The target is a flagellar motor switch protein FliN-like C-terminal domain-containing protein from Sulfurovum, or possibly one domain of it: MKAENQALRLERLMQKHQCHPEYEVCFPPVSVKKSALKKLTAGDLLLLGLEHMELQLLSKEDGCAKAVLSSYDKGMTIRITEHLKSPVKHVDSKKYKNLLISLGKLNSRVLEIGHTVETMQIDPEKVLLYAEEKLLAKGRLVTVDDEIAVEIKEVKEI

The starting binder, an antibody Fv, is the first parent: VH: EVQLVQSGAEVKKPGSSVKVSCKASGGSATSYSGSWVRQAPGQGLEWMGGINPRSGRANYAQKFQGRVTITADESTSTAYMELSSLRSEDTAVYYCARTQYTTKQDDRSWGQGTLVTVSS VL: NFMLTQPHSVSESPGKTVTISCTRSSGSIGGIVVYWYQQRPGSAPTTVIYRSTYKHSGVPDRFSGSIDSSSNSASLTISGLKTEDEADYYCQSDDIFIRRGVFGGGTKLTVL

Predicted complex (target, then binder):
């Protein structure tokens, strides 16, 4: 039995001791025209351009993971679908600003592909929008005719 | 404002198929998603399925799975619903409903309805 | 899967206020958005309320939509009832996870 079996044994021991690294739970970044951001008000919709509830789990020291969000009776279910070496990032342009769209933070030990996390830490009615690490707006996740979107509830000063 | 115009009424035999069209005109938004809803005589509204025309993905109510096909042609702003293996219970008015987005509000518009009568 | 339950009928006098409920059978009402439609006899439905609380353009101010987490329901409230408000009213959800439309059974409003 080689190093692979030893790595699996160590992983089980870390789970037994319940080490819970923290991840920022985000949608893929969204580019929005700067002129549209200046006009942002409560009630506006930001279309995410997603076919599925795709997420990125981000950590400062670890790689990233992709996941899918769903619901269950008491909260949310996050299923790990892919490991990433780094988050997908977009570069701001003259006309466009990139937004980080966060559902908050998740403490989870295991990011194995196929693993499911059931959590009450994630609330689709509490979505935060950031640009350049500054909070711009708060909203909620909605679906309108099969489009995944964030409905803006509160706009901070820009 | 978006206007939805559906194809005309049809009389069909049991076992045949019907294809209803729904053309959108007017409005300024280029993104339309839509659904199909039917109403049997004296009954309530029943969701049949919907489509996102940008992805081409359709979702169907389980009751209609296998008998309904919903498609869209974004170049002509037209959606289609085809229902096969028709039965007398499929006699209903068929509606398309589509949403045109702006950043300030959602306009969810309804077509005028298409009566499909299934009789021997 | 879940259902939306509406009363079969409601009636009220002109000038009064009526509230039509739309109760979600399982899961939180806050986890969906709710649309309200008005359908007069022989006509296609028209949208009255979108995303639970916003009035559609051209809808009179006497119409309003609300959500109540304790009863797990959405409501359509019509104040200052007029005879022209006599119609069938339907609620419909868009579920952010299942992505299918669910209609309530409809409510016949009679204005006496």
């Amino acid at each position: 039995m080689k190093a692979e079996n030893q790595a699996l044994r160590l992983e089980r021991l870390m789970q037994k001791h319940q080490c819970h690294p923290e991840y920022e739970v985000c949608f893929p970044p969204v580019s929005v025209k700067k002129s549209a951001l200046k006009k942002l008000t409560a009630g506006d919709l930001l279309l995410l351009g997603l076919e599925h509830m795709e997420l990125q789990l981000l950590s400062k020291e670890d790689g990233c993971a992709k996941a899918v969000l769903s619901s269950y009776d008491k909260g949310m279910t996050i299923r790990i679908t892919e490991h990433l070496k780094s988050p997908v990032k977009h570069v701001d342009s003259k006309k466009y600003k990139n937004l980080l769209i966060s559902l908050g933070k998740l403490n989870s030990r295991v990011l194995e592909i196929g693993h499911t996390v059931e959590t009450m830490q994630i609330d689709p009615e509490k979505v935060l929008l950031y640009a350049e690490e500054k909070l711009l707006a708060k909203g909620r996740l909605v679906t309108v005719d099969d489009e995944i979107a964030v409905e803006i509830k509160e706009v901070k000063e820009i | 404002e978006v206007q939805l115009v559906q194809s005309g009424a049809e009389v069909k035999k049991p076992g045949s198929s019907v294809k209803v069209s729904c053309k959108a005109s007017g409005g300024s938004a280029t993104s339309y998603s839509g659904s199909w809803v039917r109403q049997a005589p004296g009954q309530g509204l029943e969701w049949m399925g919907g489509i996102n025309p940008r992805s081409g993905r359709a979702n169907y109510a389980q009751k209609f799975q296998g008998r309904v096909t919903i498609t869209a042609d974004e170049s002509t702003s037209t959606a289609y619903m085809e229902l096969s293996s028709l039965r007398s219970e499929d006699t209903a008015v068929y509606y398309c409903a589509r949403t045109q987005y702006t950043t300030k509000q959602d306009d969810r518009s309804w077509g005028q309805g298409t009566l499909v009568t299934v009789s021997s | 899967n879940f259902m939306l339950t509406q009363p079969h009928s409601v009636s009220e006098s002109p000038g009064k206020t009526v509230t039509i409920s739309c109760t979600r059978s399982s899961g939180s009402i806050g986890g969906i958005v709710v649309y309200w439609y008005q359908q007069r006899p022989g006509s296609a439905p028209t949208t009255v309320i979108y995303r639970s609380t916003y009035k559609h353009s051209g809808v009179p101010d006497r119409f309003s939509g609300s959500i109540d987490s304790s009863s797990n329901s959405a409501s359509l409230t019509i104040s200052g009832l007029k005879t022209e408000d006599e119609a069938d009213y339907y609620c419909q959800s868009d579920d952010i996870f299942i992505r299918r439309g669910v209609f309530g059974g409809g409510t016949k409003l009679t204005v006496l």

The site consists largely of strands and loops. Target Leu45, Leu47, Val142 and Val144 offer nonpolar surface, while Asp145, Asp146 and Glu147 form an acidic stretch met by both antibody chains.

Binder residues are labelled heavy or light, and numbering runs sequentially along each chain. All structures and binding outcomes here are predictions, with no measurements behind them.

## Heavy Lys104

Arginine in place of heavy Lys104, in CDR-H3, leaves predicted affinity about the same. The salt bridge to target Asp44 survives, while hydrogen bonds to target Thr41 and the Lys39 backbone disappear, suggesting that the charge matters most.

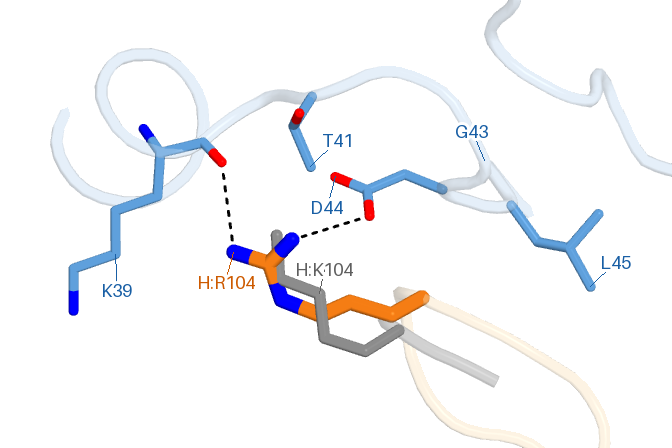
Arginine (orange) in place of heavy Lys104 (gray), with target residues in blue, including Lys39, Thr41 and Asp44. The close-ups each come from a single predicted structure, whose polar contacts are dashed; the text follows the consensus of the predictions, so the two can differ.

## Heavy Tyr101

With leucine in place of heavy Tyr101, the modelled interface improves. This CDR-H3 tyrosine lies against target Leu45, Leu47, Val144 and Glu147 and hydrogen-bonds to the Val144 backbone. Leucine gives up that bond and the Leu45 contact, while heavy Thr103 now meets target Asp44. A smaller aliphatic side chain may settle more comfortably on this mostly nonpolar patch. The mutant becomes the parent.

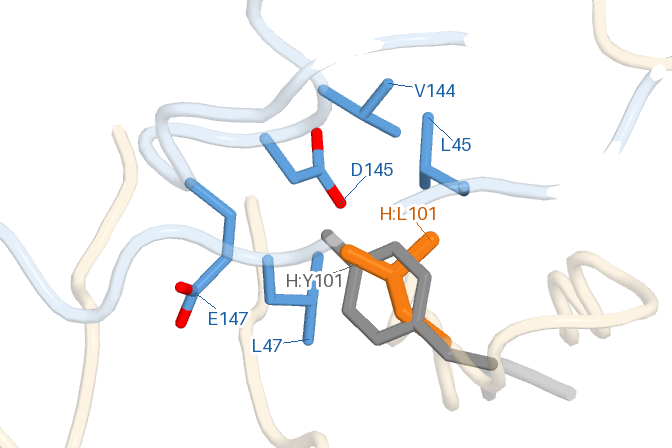
Leucine in place of heavy Tyr101, with target Leu45, Leu47, Val144 and Glu147.

## Light Ser28

Asparagine in place of light Ser28, in CDR-L1, makes little difference to the modelled interaction. Serine's hydrogen bond to target Glu125 dwindles to a glancing contact, so that bond appears dispensable.

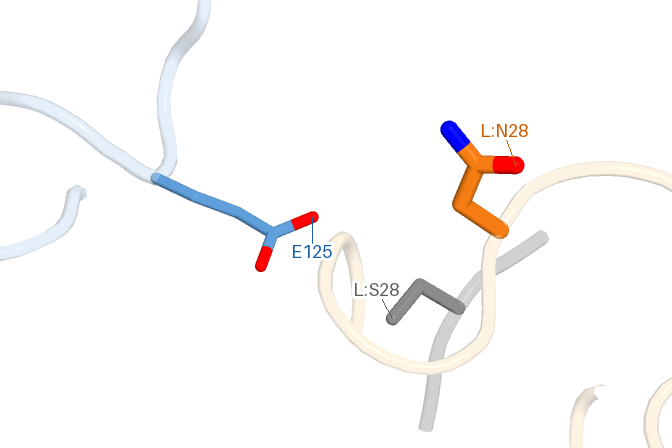
Asparagine in place of light Ser28, with target Glu125.

## Heavy Thr103

Predicted affinity holds steady with serine in place of heavy Thr103. Removing the methyl group costs the packing against target Asp44, but the main-chain hydrogen bond with target Leu45 persists. The parent keeps threonine.

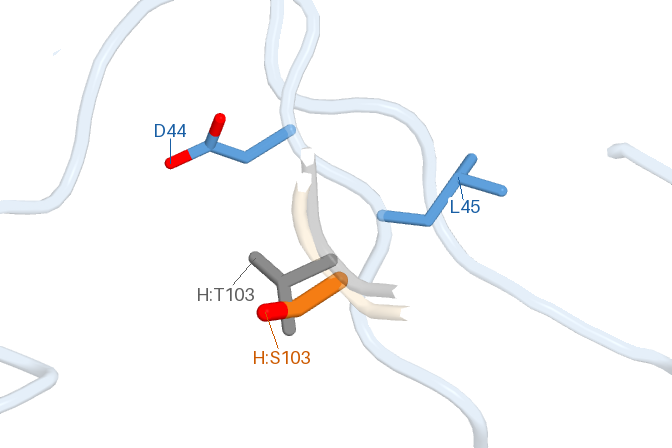
Serine in place of heavy Thr103, with target Asp44 and Leu45.

## Light Val33 and Phe97

With isoleucine in place of light Val33 and tyrosine in place of light Phe97, the modelled interaction gets weaker. Isoleucine still touches target Val142, and the CDR-L3 ring still rests on target Met53, Leu69, Ser70, Ser71 and Met76. Light Ile96 loses its backbone hydrogen bond to target Thr143, but other contacts form, leaving the cause unclear.

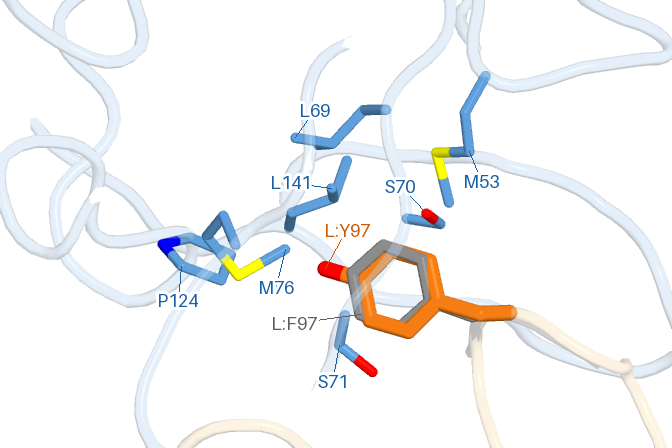
Tyrosine in place of light Phe97, with target Met53, Leu69, Ser70, Ser71 and Met76.

## Heavy Asn52 and light Val33

Histidine in place of heavy Asn52 and glutamate in place of light Val33 make predicted affinity fall sharply. The CDR-H2 histidine trades a hydrogen bond to target Glu147 for one to the Asp146 backbone. Glutamate pairs with target Arg140 but approaches the like charge of target Glu151, and two CDR-L1 backbone bonds to Arg140 vanish. Repulsion and a displaced loop are plausible causes, though neither mutation is tested alone.

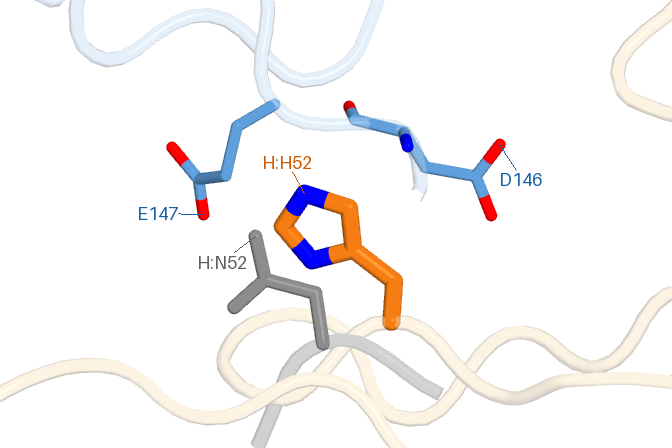
Histidine in place of heavy Asn52, with target Asp146 and Glu147.

## Light Val33 and Arg99

Threonine in place of light Val33, with lysine in place of light Arg99, leaves the modelled interface about as good as before. Threonine maintains contact with target Val142. In CDR-L3, lysine keeps the salt bridge to target Asp146 but loses arginine's reach to target Glu51, Thr143 and Ile148. Neither mutation is kept.

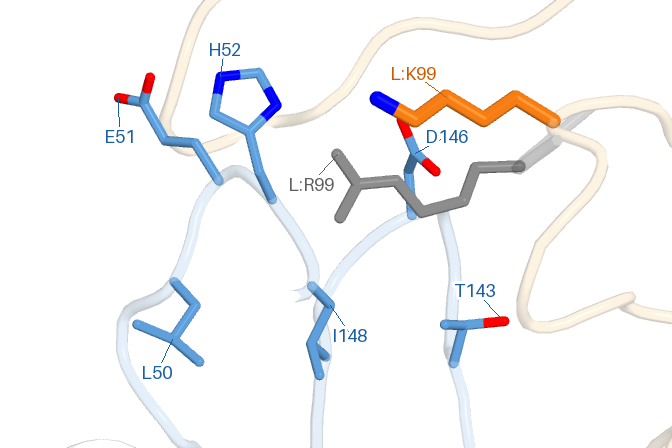
Lysine in place of light Arg99, with target Glu51, Thr143, Asp146 and Ile148.

## Light Gly30

With isoleucine in place of light Gly30, predicted affinity barely moves. The new side chain leans on target Glu125, while the backbone bonds from this position and light Ile32 to target Arg140 are lost. Gain and loss may cancel.

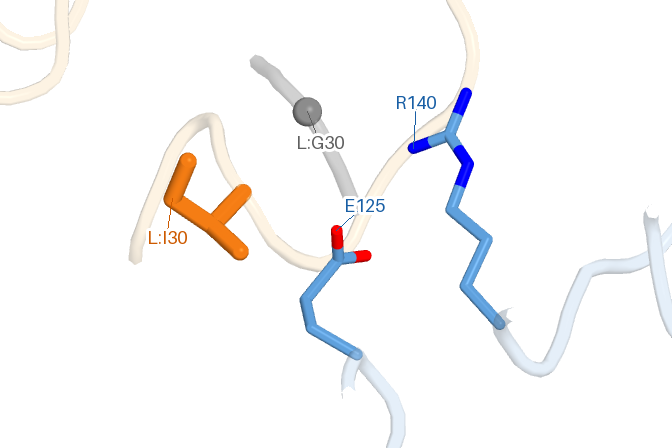
Isoleucine in place of light Gly30, with target Glu125 and Arg140.

## Light Ile96

Glutamine in place of light Ile96 gives a modelled interaction of similar strength. Isoleucine contacts target Val142 and Thr143, bonding to the latter through its backbone. Glutamine stays against Thr143 and bonds instead to the target Leu141 backbone, apparently an even exchange.

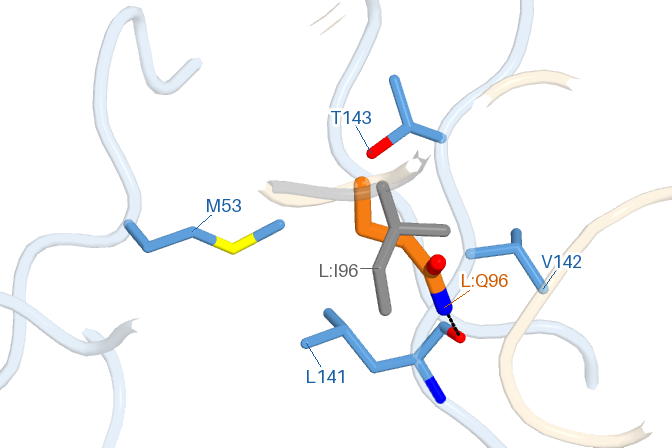
Glutamine in place of light Ile96, with target Leu141, Val142 and Thr143.

## Light Arg51 and Tyr54

With tyrosine in place of light Arg51 and threonine in place of light Tyr54, the modelled interface deteriorates severely. In the parent's CDR-L2, arginine bonds to the target Gly43 backbone and lies along target Leu45, while tyrosine covers Gly43. The mutant cannot be placed reliably on the target, so its contacts are unknown and the two effects cannot be separated.

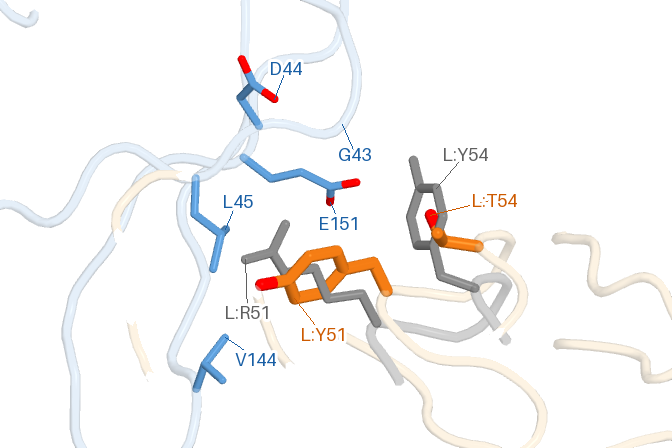
Tyrosine in place of light Arg51 and threonine in place of light Tyr54, with target Gly43, Leu45 and Glu151.

## Light Ser28 and Asp94

With asparagine in place of light Ser28 and tryptophan in place of light Asp94, predicted affinity rises. The CDR-L3 aspartate bonds to the backbone of target Asp145 but puts two negative charges close together. Tryptophan removes that conflict, still hydrogen-bonds to Asp145, and packs against both it and target Val144. Asparagine bonds to target Glu125 as serine does. Because asparagine alone changes little, tryptophan probably supplies the gain. Both mutations enter the new parent.

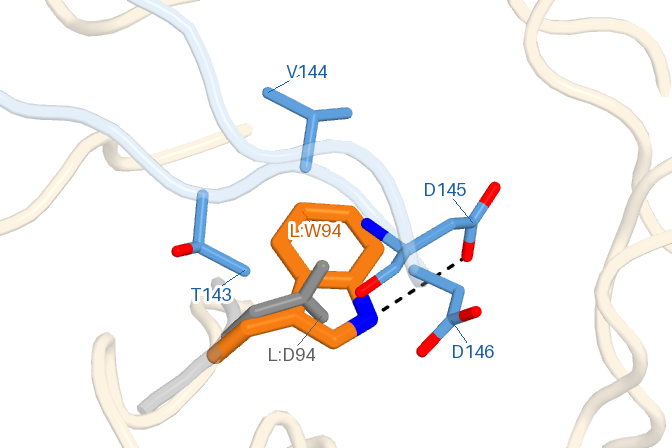
Tryptophan in place of light Asp94, with target Thr143, Val144, Asp145 and Asp146.

## Light Val33

Threonine in place of light Val33, now on its own, makes the modelled interaction weaker. It retains contact with target Val142 and adds a hydrogen bond to the target Thr143 backbone. However, light Ile96 and Arg99 lose contacts with Thr143, and heavy Leu101 leaves target Val144. The new bond may come at its neighbours' expense. That cost seems to depend on context, since the previous parent tolerates threonine alongside light Lys99.

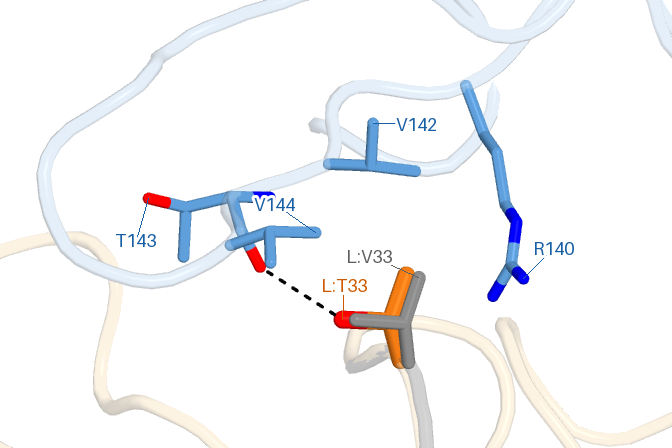
Threonine in place of light Val33, with target Val142, Thr143 and Val144.

## Heavy Asp106

Asparagine in place of heavy Asp106 has no clear effect on predicted affinity. The aspartate has no lasting target contact and asparagine only brushes target Leu45, so this CDR-H3 charge seems to matter little.

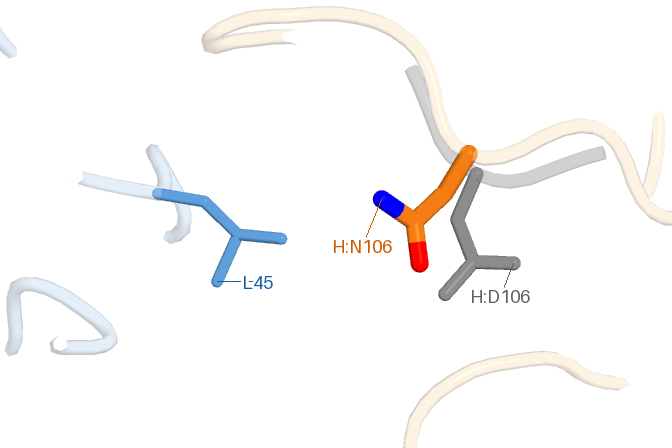
Asparagine in place of heavy Asp106, with target Leu45.

## Heavy Ala29 and light Ile29

With phenylalanine in place of heavy Ala29 and asparagine in place of light Ile29, the modelled interface deteriorates. Neither position steadily touches the target, before or after. Yet light Asn28 loses its bond to target Glu125, and light Gly30 its bond to target Arg140. The isoleucine may support the shape of CDR-L1, though the CDR-H1 mutation could also contribute.

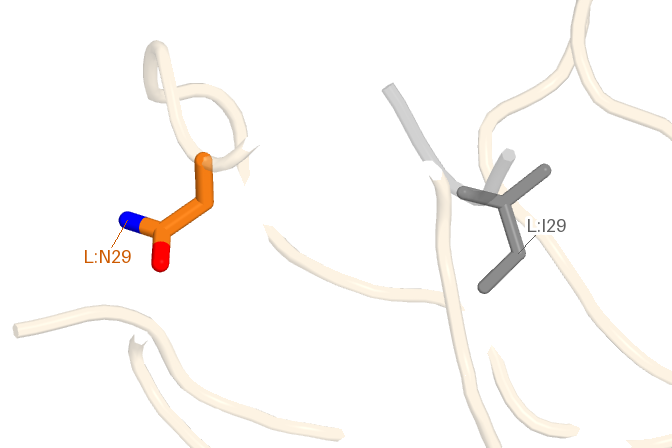
Asparagine in place of light Ile29, with the old binder laid onto the new pose and no target residue near enough to draw.

## Light Arg99

Lysine in place of light Arg99 leaves the modelled interaction essentially unchanged. It keeps the bond to the target Glu51 backbone but loses arginine's packing and its salt bridge to target Asp146. New contacts from heavy Asn52 and light Ile96 may compensate. Arginine stays in the parent.

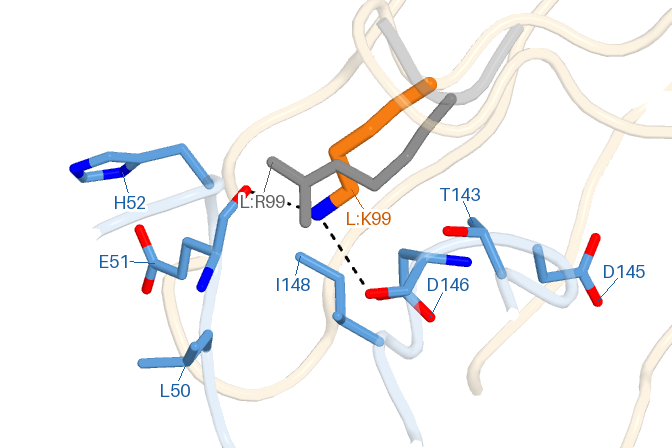
Lysine in place of light Arg99, with target Glu51, Thr143, Asp146 and Ile148.

## Heavy Lys104 and light Val33

When arginine in place of heavy Lys104 joins threonine in place of light Val33, predicted affinity falls. Arginine reproduces lysine's contacts with target Lys39 and Asp44. Threonine leaves target Val142 and bonds to the Thr143 backbone, while light Ile96 and Arg99 again lose contacts there. Threonine is the likelier cause, given its effect alone on this parent.

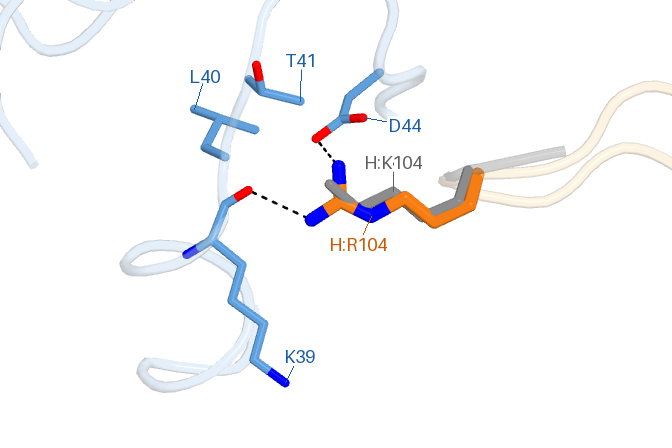
Arginine in place of heavy Lys104, with target Lys39, Thr41 and Asp44.

## What the predictions favor

The best design carries leucine in place of heavy Tyr101, asparagine in place of light Ser28 and tryptophan in place of light Asp94. Its predicted affinity is far above that of the starting binder.

Its sequence is: VH: EVQLVQSGAEVKKPGSSVKVSCKASGGSATSYSGSWVRQAPGQGLEWMGGINPRSGRANYAQKFQGRVTITADESTSTAYMELSSLRSEDTAVYYCARTQLTTKQDDRSWGQGTLVTVSS VL: NFMLTQPHSVSESPGKTVTISCTRSSGNIGGIVVYWYQQRPGSAPTTVIYRSTYKHSGVPDRFSGSIDSSSNSASLTISGLKTEDEADYYCQSWDIFIRRGVFGGGTKLTVL

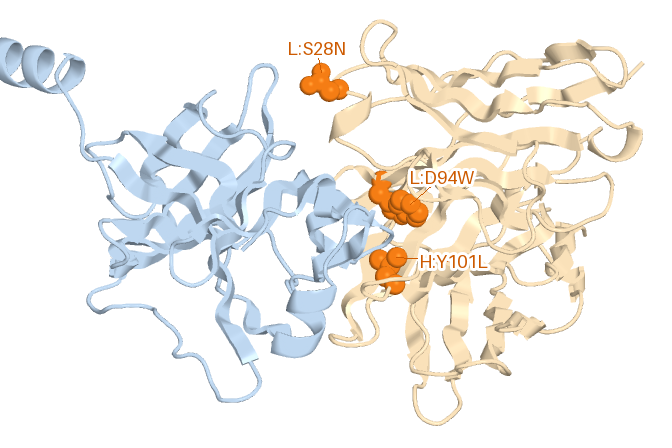
The final complex, with the target pale blue, the binder pale orange and the mutated side chains as orange spheres.

The predictions favor nonpolar packing around target Val144, from an aliphatic leucine at heavy 101 and a large, uncharged tryptophan at light 94. Valine at light 33 covers target Val142, and phenylalanine at light 97 covers the patch around target Met53 and Met76.

Positive side chains answer the surrounding acids: heavy Arg54, Lys104 and Arg108 meet target Glu147, Asp44 and Asp145, while light Arg51 and Arg99 meet target Glu151 and Asp146. Either lysine or arginine serves at heavy 104 and light 99.

The models argue against placing an acid beside target Asp145, replacing light Arg51 and Tyr54 together, or exchanging light Val33 for a polar residue. They also suggest caution with residues that may support the loops. A new hydrogen bond is not enough to raise predicted affinity here, so each mutation is best judged together with what its neighbours gain and lose.